A single phenylalanine is the only aromatic residue in this site on a putative pre-16S rRNA nuclease from an Acidimicrobiaceae bacterium. It sits on a helical surface bordered by a strand, which a 67-residue minibinder meets with two helices. All structures and binding effects here are computed rather than measured, and may be mistaken.

Target: MRTVALDMGDKRIGIAVSDSNGLLAVPSRVFKRGSDRLGDLRKLASELAEYDAMTVVVGLPLSLSGEIGPKAMMVLEEIELLRAELPNLAVVTHDERMSTISASRALFDAGRSSRSLRQVVDASSAAIILQSWLDANRN

Starting binder: LLEEVRAFLRMFFGGGRHPPPSLKFILVNSLKMMIEQVGVDPDDIRRLVEEEVDDEDFKRRLREALQ

This is the structural model for those sequences.
């Protein structure tokens, strides 16, 4: 049983996948956004179907106060579009503030200074989100 | 490119830091992604880890993953 996580960035979407036992998160790849938002999400949905996953976890970028700001609203809209394309997958959110905050910040800083490793940073950020969700849902 | 990898390692292991096991698993796979998708030489990864990381558990994990 596999779980996939998405870090829905403005230009790039980081993708991570669980191991075969559903216990550990692995950075997988990056989906680069283009100019066609709906077309991009349909391509993303097709790629997600290839993971043979039952659940997709989407990081939800809430404000520091826990409120739904503009970025979180955009992510929620994109989740509904993904659900329409992937009716057999459970698409759930995970509060990004619940991830390993210091590690996430360090990866963000590395991505800002590194053009060569940007895709690694983005996929690793998605893996941190996934690991946080897996840990919270183990029982 | 190699200085970017060194900076990445220092972010998580600088000052003799030891990340928790699940983060170490993610970091091993991040380094594998650097090799497989960015084209970083595995021997350069091994050398930089020996230079920058004091966490013996992480070094063992990486050696096993790169076999």
């Amino acid at each position: 049983m596999r779980t996939v996580a998405l870090d829905m960035g403005d230009k790039r979407i980081g993708i991570a996948v669980s191991d075969s036992n559903g216990l550990l998160a692995v950075p997988s790849r990056v989906f680069k956004r283009g100019s066609d938002r709906l077309g991009d999400l349909r391509k993303l949905a097709s790629e997600l179907a290839e993971y043979d996953a039952m659940t997709v976890v989407v990081g939800l970028p809430l404000s520091l106060s826990g409120e739904i700001g503009p970025k979180a609203m955009m992510v929620l809209e994109e989740i509904e579009l993904l659900r329409a394309e992937l009716p057999n997958l459970a698409v759930v959110t995970h509060d990004e503030r619940m991830s390993t905050i210091s590690a996430s910040r360090a990866l963000f800083d590395a991505g800002r200074s590194s053009r060569s490793l940007r895709q690694v940073v983005d996929a690793s950020s998605a893996a941190i989100i996934l690991q946080s969700w897996l840990d919270a849902n183990r029982n | 490119l190699l200085e970017e990898v060194r900076a990445f390692l220092r972010m998580f292991f600088g000052g003799g830091r030891h990340p928790p096991p699940s983060l170490k698993f993610i970091l091993v796979n991040s380094l594998k992604m650097m090799i497989e998708q960015v084209g970083v030489d595995p021997d350069d990864i091994r050398r930089l880890v020996e230079e920058e990381v004091d966490d013996e558990d992480f070094k063992r994990r990486l050696r096993e993953a790169l076999q």

Each variant is made from the template, the best design so far. Mutations and spelled-out residues belong to the binder; three-letter names belong to the target.

Problem. Valine 5 grazes Leu117, and methionine 34 rests against Leu117 and Val120. Does mutating valine 5 to arginine and methionine 34 to glutamine leave affinity intact?

Solution. No, predicted affinity drops sharply. The arginine hydrogen-bonds to Ser116 and meets Leu117, but positions 1, 4 and 34 lose Leu117. The new bond probably cannot repay that lost nonpolar contact.

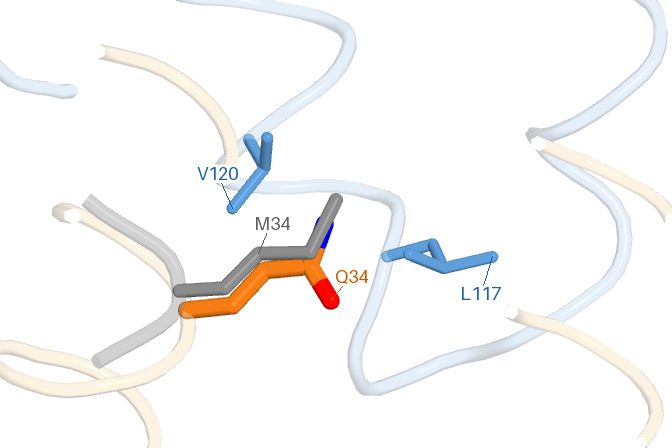
Methionine 34 to glutamine beside Leu117 and Val120, with the old side chain gray, the new one orange and target residues blue. Here and below, any dashes link polar atoms that lie close in one sampled model; only those that persist from model to model count as bonds in the text.

Problem. Phenylalanine 8 brushes Leu107, and phenylalanine 12 touches Ala106 and Leu107. Would phenylalanine 8 to aspartate with phenylalanine 12 to methionine hurt binding?

Solution. Yes, it is predicted to hurt badly. The variant cannot be placed reliably; removing both rings and putting a charge near leucine is a plausible cause.

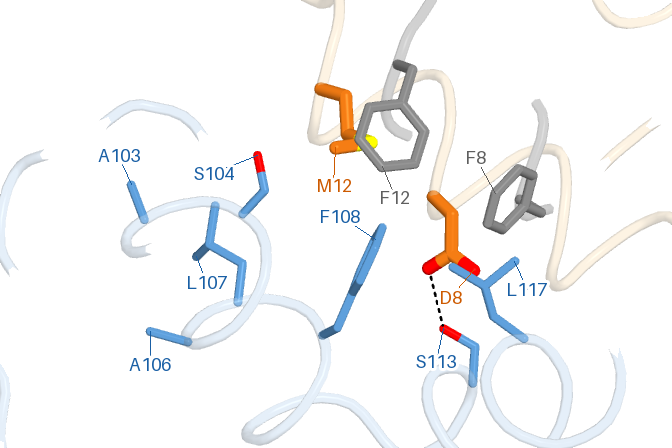
Phenylalanine 8 to aspartate and phenylalanine 12 to methionine near Ala106, Leu107 and Phe108.

Problem. Valine 5 skims Leu117, and leucine 23 skims Ala103. True or false: valine 5 to tyrosine with leucine 23 to tyrosine would outperform the template.

Solution. False, it is expected to fall far short. Tyrosine 5 meets Leu117 and tyrosine 23 reaches Ile128 and Gln131, but glutamate 4 loses Ser116 and Leu117. The bulky rings may displace the first helix.

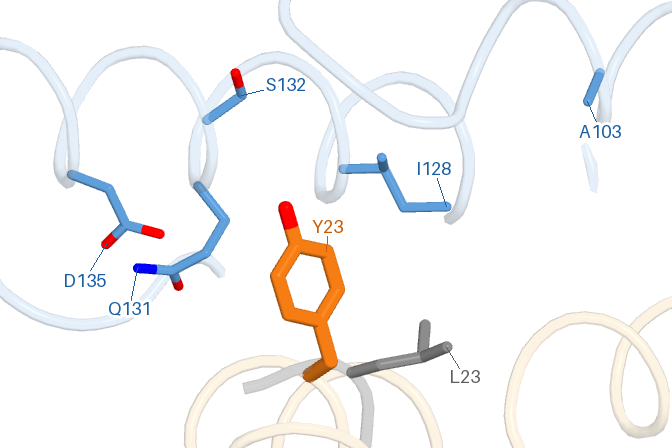
Leucine 23 to tyrosine near Ala103, Ile128 and Gln131.

Problem. Phenylalanine 8 lies at the edge of Leu107, and methionine 34 covers Leu117 and Val120. Does affinity survive phenylalanine 8 to tyrosine and methionine 34 to isoleucine?

Solution. No, computed affinity falls steeply. Tyrosine reaches Phe108 and Val121, and isoleucine keeps methionine's partners. However, glutamate 4 loses its Ser116 bond and phenylalanine 12 leaves Leu107, suggesting a less favorable seating.

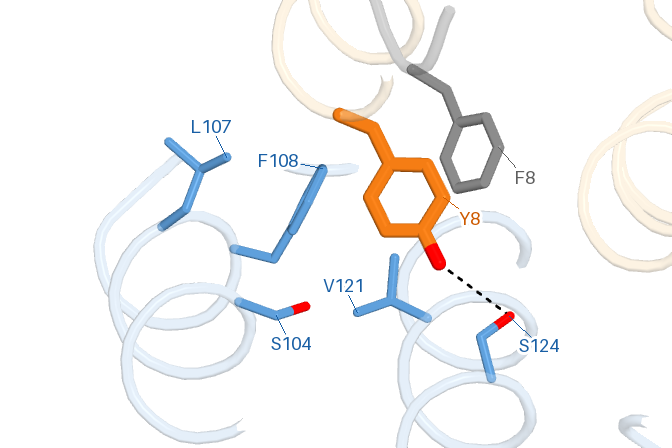
Phenylalanine 8 to tyrosine near Leu107, Phe108 and Val121.

Problem. Glutamate 4 hydrogen-bonds to Ser114 and Ser116 and touches Leu117; phenylalanine 25 lies against Leu24 and Val26. Would glutamate 4 to leucine with phenylalanine 25 to tyrosine hurt?

Solution. Yes, it is predicted to hurt. Tyrosine keeps the same neighbors, and leucine touches Ser114 and Leu117. It cannot accept hydrogen bonds from the serines, which likely contributes.

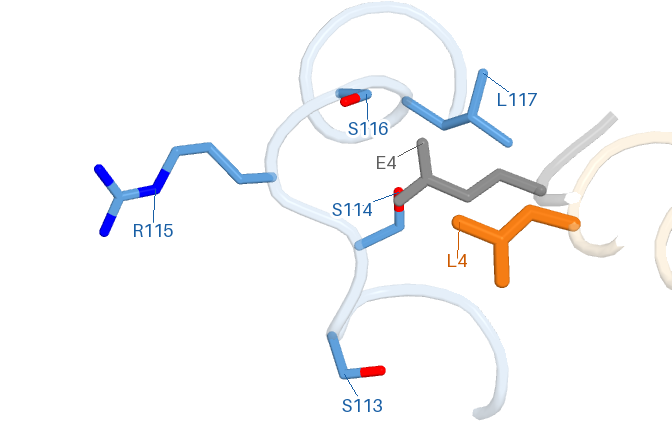
Glutamate 4 to leucine beside Ser114, Ser116 and Leu117.

Problem. Glutamate 4 bonds to both serines, and methionine 34 contacts Leu117 and Val120. True or false: glutamate 4 to phenylalanine with methionine 34 to leucine would beat the template.

Solution. False, modelled binding is much weaker. The ring meets Gly111 and Leu117 without either hydrogen bond, and leucine retains only Val120. Both losses may matter.

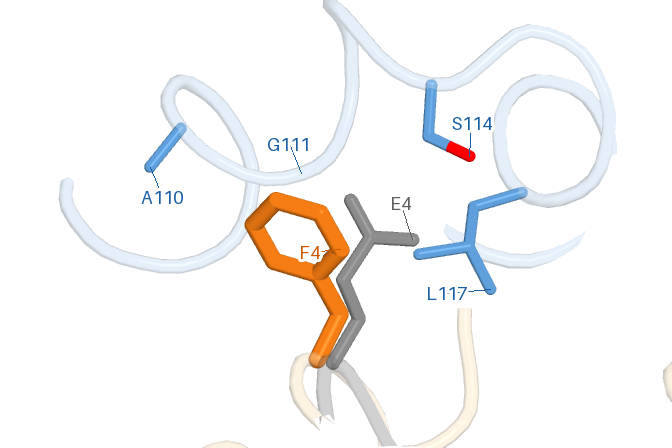
Glutamate 4 to phenylalanine near Gly111, Ser114 and Leu117, with the old binder laid onto the new pose.

Problem. Methionine 11 touches Ala106 and Ala110, and serine 22 touches Gln131. Do methionine 11 to proline and serine 22 to valine leave affinity intact?

Solution. Predicted affinity actually increases, and this variant becomes the template. Proline meets Leu107 and valine keeps Gln131, while phenylalanine 8 gains Val120, leucine 23 gains Phe108 and methionine 33 gains Ser28. Compact proline may let the helices settle closer, though either mutation could be responsible.

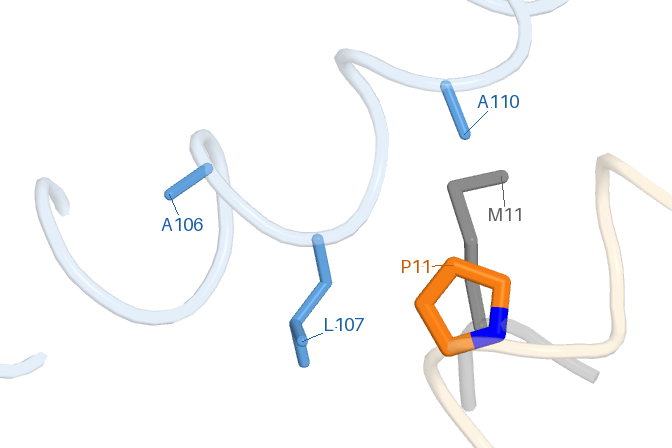
Methionine 11 to proline beside Ala106, Leu107 and Ala110.

Problem. Phenylalanine 8 now nestles among Phe108, Val120 and Val121, and glutamine 37 hydrogen-bonds to the Ser28 backbone. Would phenylalanine 8 to alanine with glutamine 37 to glutamate hurt?

Solution. Yes, the predicted loss is large, and no dependable arrangement emerges. Alanine probably leaves a hydrophobic gap, and glutamate lacks glutamine's hydrogen-bond donor.

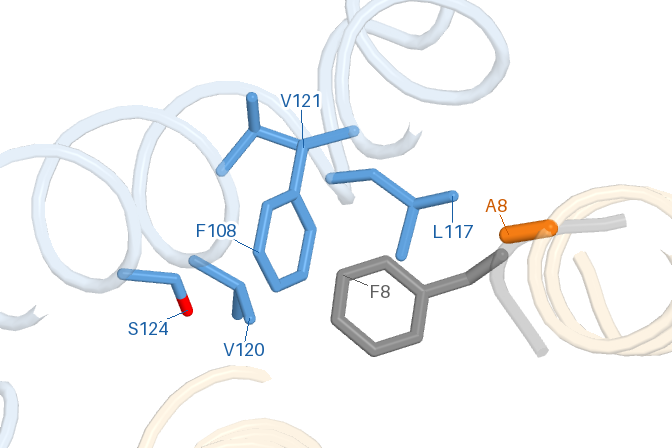
Phenylalanine 8 to alanine near Phe108, Val120 and Val121.

Problem. Leucine 1 touches Leu117, and alanine 7 grazes Ala110. True or false: leucine 1 to lysine with alanine 7 to isoleucine would outperform the template.

Solution. True, it is predicted to bind better, and both mutations join the template. Lysine makes no lasting target contact, and isoleucine only brushes Ala110 and Ser113, so the contacts do not explain the gain.

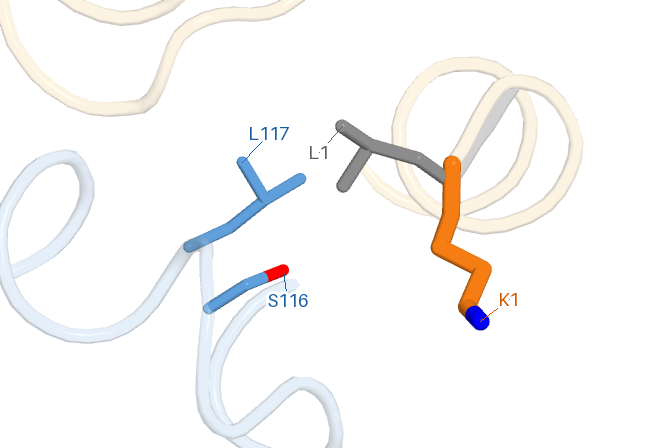
Leucine 1 to lysine near Ser116 and Leu117.

Problem. Phenylalanine 8 contacts Phe108, Val120 and Val121, and serine 30 hydrogen-bonds to Ser124. Does affinity withstand phenylalanine 8 to glutamine and serine 30 to methionine?

Solution. No, expected affinity drops greatly. Glutamine bonds to the backbone of Phe108 and Gly111, while methionine meets Phe108 and Val120. These apparently cannot replace the ring and the Ser124 bond.

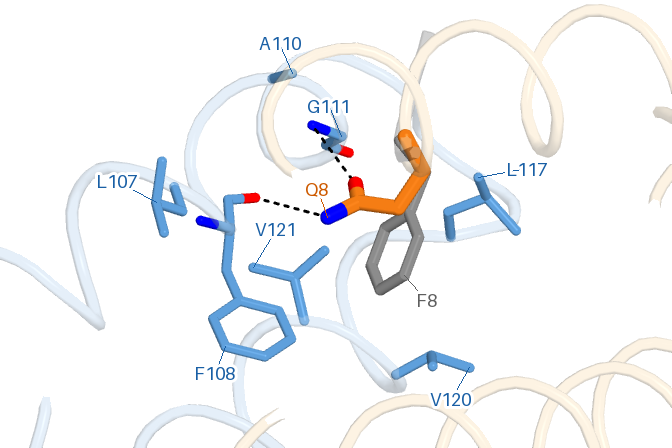
Phenylalanine 8 to glutamine near Phe108, Gly111, Val120 and Val121.

Problem. Phenylalanine 12 leans on Leu107 and Phe108, and isoleucine 26 on Ala127 and Ile128. Would phenylalanine 12 to leucine with isoleucine 26 to lysine hurt?

Solution. Yes, severely, according to the prediction, which leaves the binder's position uncertain. Burying lysine's charge against nonpolar residues is probably costly.

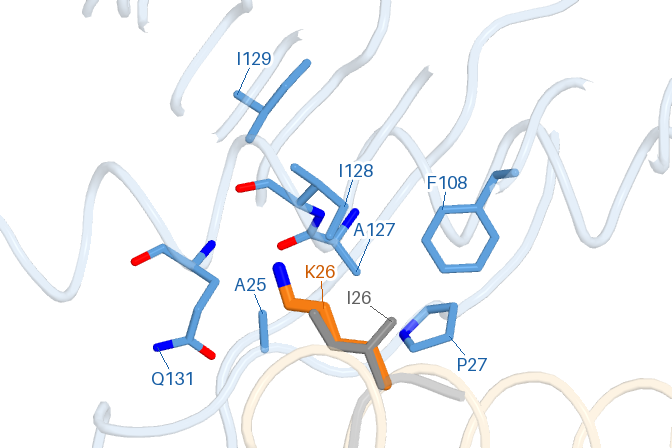
Isoleucine 26 to lysine near Ala127 and Ile128, with the variant laid onto the earlier design's pose.

Problem. Phenylalanine 8 sits against Phe108, Val120 and Val121, and proline 11 against Leu107 and Ala110. True or false: phenylalanine 8 to histidine with proline 11 to serine would improve on the template.

Solution. False, it is predicted to underperform by far. Histidine only grazes Leu107, Leu117 and Val121, and serine hardly reaches Leu107. Both seem too small or polar for this surface.

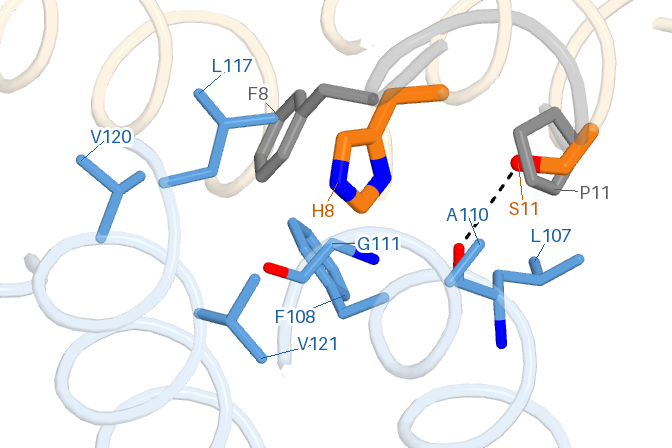
Phenylalanine 8 to histidine and proline 11 to serine near Leu107, Phe108 and Val121.

Problem. Glutamate 4 bonds to Ser114 and Ser116, and isoleucine 26 covers Ala127 and Ile128. Do glutamate 4 to alanine and isoleucine 26 to valine preserve affinity?

Solution. No, modelled affinity falls sharply. Alanine retains only Leu117, valine trades Ile128 for Ala25, and proline 11 loses both partners. Shortening these side chains probably loosens the fit.

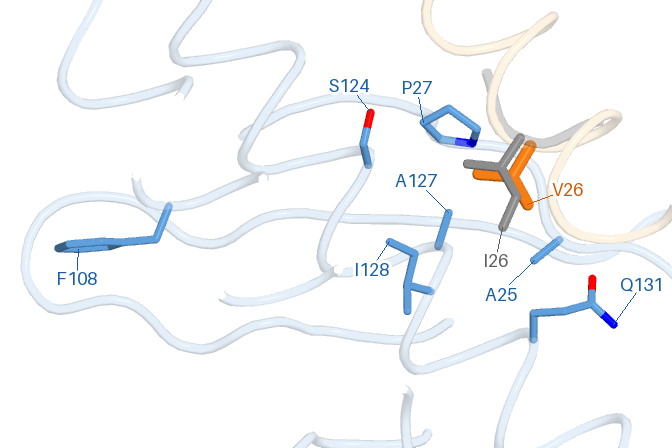
Isoleucine 26 to valine near Ala25, Ala127 and Ile128.

Problem. Leucine 23 touches Phe108, and isoleucine 26 touches Ala127 and Ile128. Would leucine 23 to methionine with isoleucine 26 to arginine weaken binding?

Solution. Yes, a large loss is predicted, with no trustworthy placement. As with lysine, a charge at position 26 is the likelier culprit.

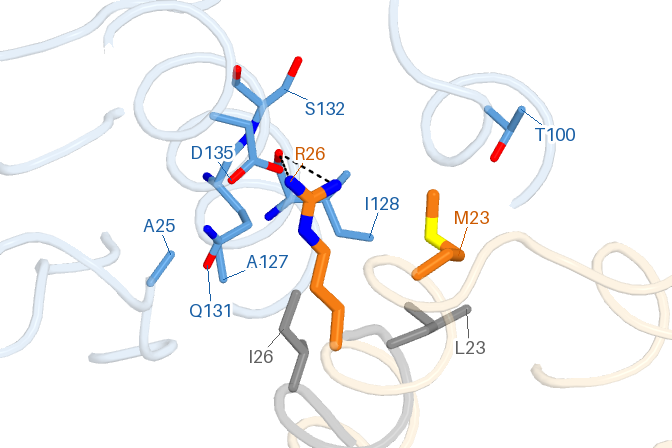
Leucine 23 to methionine and isoleucine 26 to arginine near Ala127, Ile128 and Gln131.

Problem. Glutamate 4 holds Ser114 and Ser116, while isoleucine 7 skims Ala110 and Ser113. True or false: glutamate 4 to phenylalanine with isoleucine 7 to phenylalanine would outperform the template.

Solution. False, computed binding is far poorer. Both rings reach Leu117, but the serine bonds vanish and phenylalanine 12 loses Leu107 and Phe108. The added bulk may lever the first helix away.

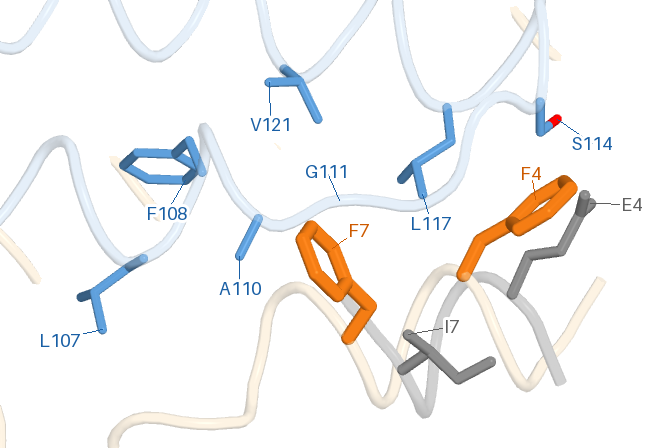
Glutamate 4 and isoleucine 7, each to phenylalanine, near Ala110, Ser114 and Leu117.

Problem. Phenylalanine 12 contacts Leu107 and Phe108; valine 38 contacts Ser116, Leu117 and Gln119. Do phenylalanine 12 to leucine and valine 38 to isoleucine leave affinity intact?

Solution. No, predicted affinity drops. Both keep their partners and isoleucine adds Val120, so the contacts offer little explanation. Leucine may simply bury less surface than the ring.

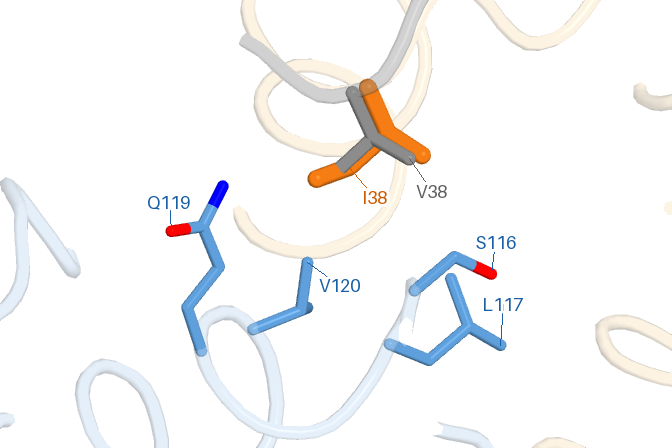
Valine 38 to isoleucine beside Ser116, Leu117, Gln119 and Val120.

Problem. Phenylalanine 8 meets Phe108, Val120 and Val121; methionine 33 spans Ser28, Arg29, Gln119, Val120 and Ala123. Would phenylalanine 8 to tryptophan with methionine 33 to leucine hurt?

Solution. Yes, it is expected to hurt. Tryptophan bonds to the Phe108 backbone and touches Phe108, Leu117 and Val121, but proline 11 loses its contacts. Leucine reaches only Pro27 and Val120. An oversized ring or a shortened bridge could each be responsible.

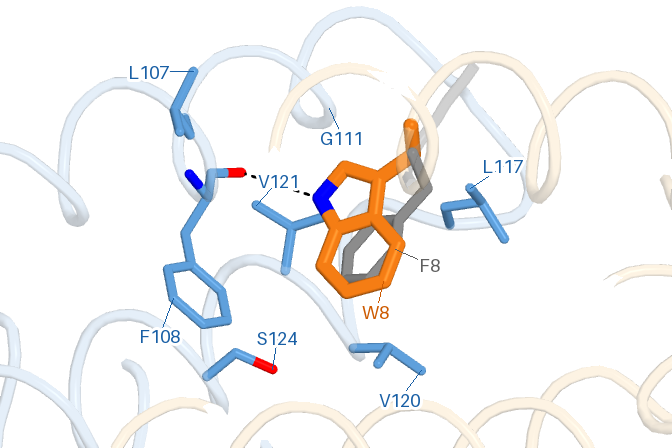
Phenylalanine 8 to tryptophan among Phe108, Leu117, Val120 and Val121.

Problem. Valine 5 brushes Leu117, and phenylalanine 12 rests against Leu107 and Phe108. True or false: valine 5 to leucine with phenylalanine 12 to tyrosine would beat the template.

Solution. False, it is predicted to trail badly. Leucine still only brushes Leu117, tyrosine loses Phe108, and proline 11 loses Ala110. The hydroxyl may push the ring out of place.

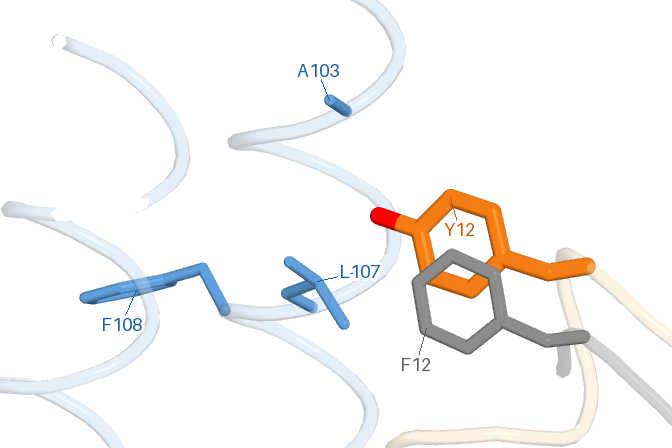
Phenylalanine 12 to tyrosine near Ala103, Leu107 and Phe108.

Problem. Glutamate 4 bonds to the two serines, and isoleucine 26 lies against Ala127 and Ile128. Does affinity hold with glutamate 4 to isoleucine and isoleucine 26 to valine?

Solution. No, computed affinity drops steeply. Isoleucine keeps only Leu117, valine keeps only Ala127, and binder positions 12 and 23 lose Phe108. The missing serine bonds and Ile128 contact again offer a likely reason.

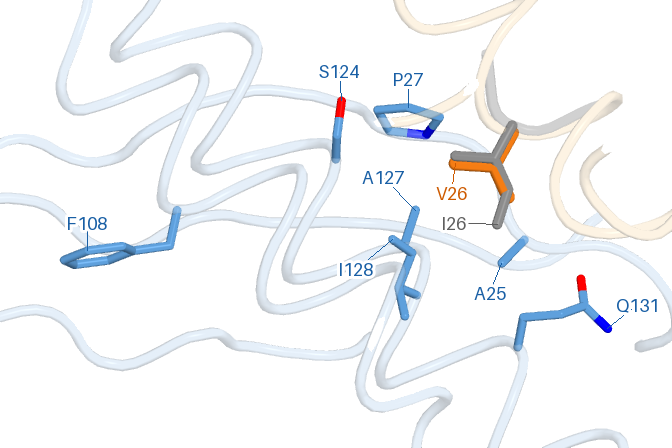
Isoleucine 26 to valine near Phe108, Ala127 and Ile128.

The best design carries leucine 1 to lysine, alanine 7 to isoleucine, methionine 11 to proline and serine 22 to valine. It is predicted to bind far better than the starting binder, with a confidently modelled interface.

Final binder: KLEEVRIFLRPFFGGGRHPPPVLKFILVNSLKMMIEQVGVDPDDIRRLVEEEVDDEDFKRRLREALQ

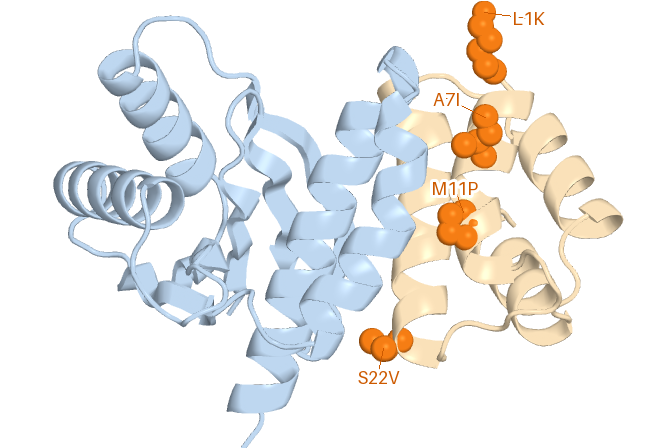
The whole final complex, with the target pale blue, the binder pale orange and side chains that differ from the start as orange spheres.

Because mutations come in pairs, individual preferences are inferences. The predictions favor a hydrophobic cluster around Phe108, made of phenylalanines 8 and 12 and leucines 23 and 27, with proline 11 beside Leu107. They also favor isoleucine 26 against Ala127 and Ile128, and long, flexible methionines 33 and 34 over Val120. Polar anchors complete the fit: glutamate 4 to Ser114 and Ser116, serine 30 to Ser124, and glutamine 37 to the Ser28 backbone.

The predictions argue against nonpolar replacements at position 4, larger residues at 5, exchanging either phenylalanine even for another aromatic, and charged or shorter side chains at 26. New contacts generally fail to compensate when established ones are lost.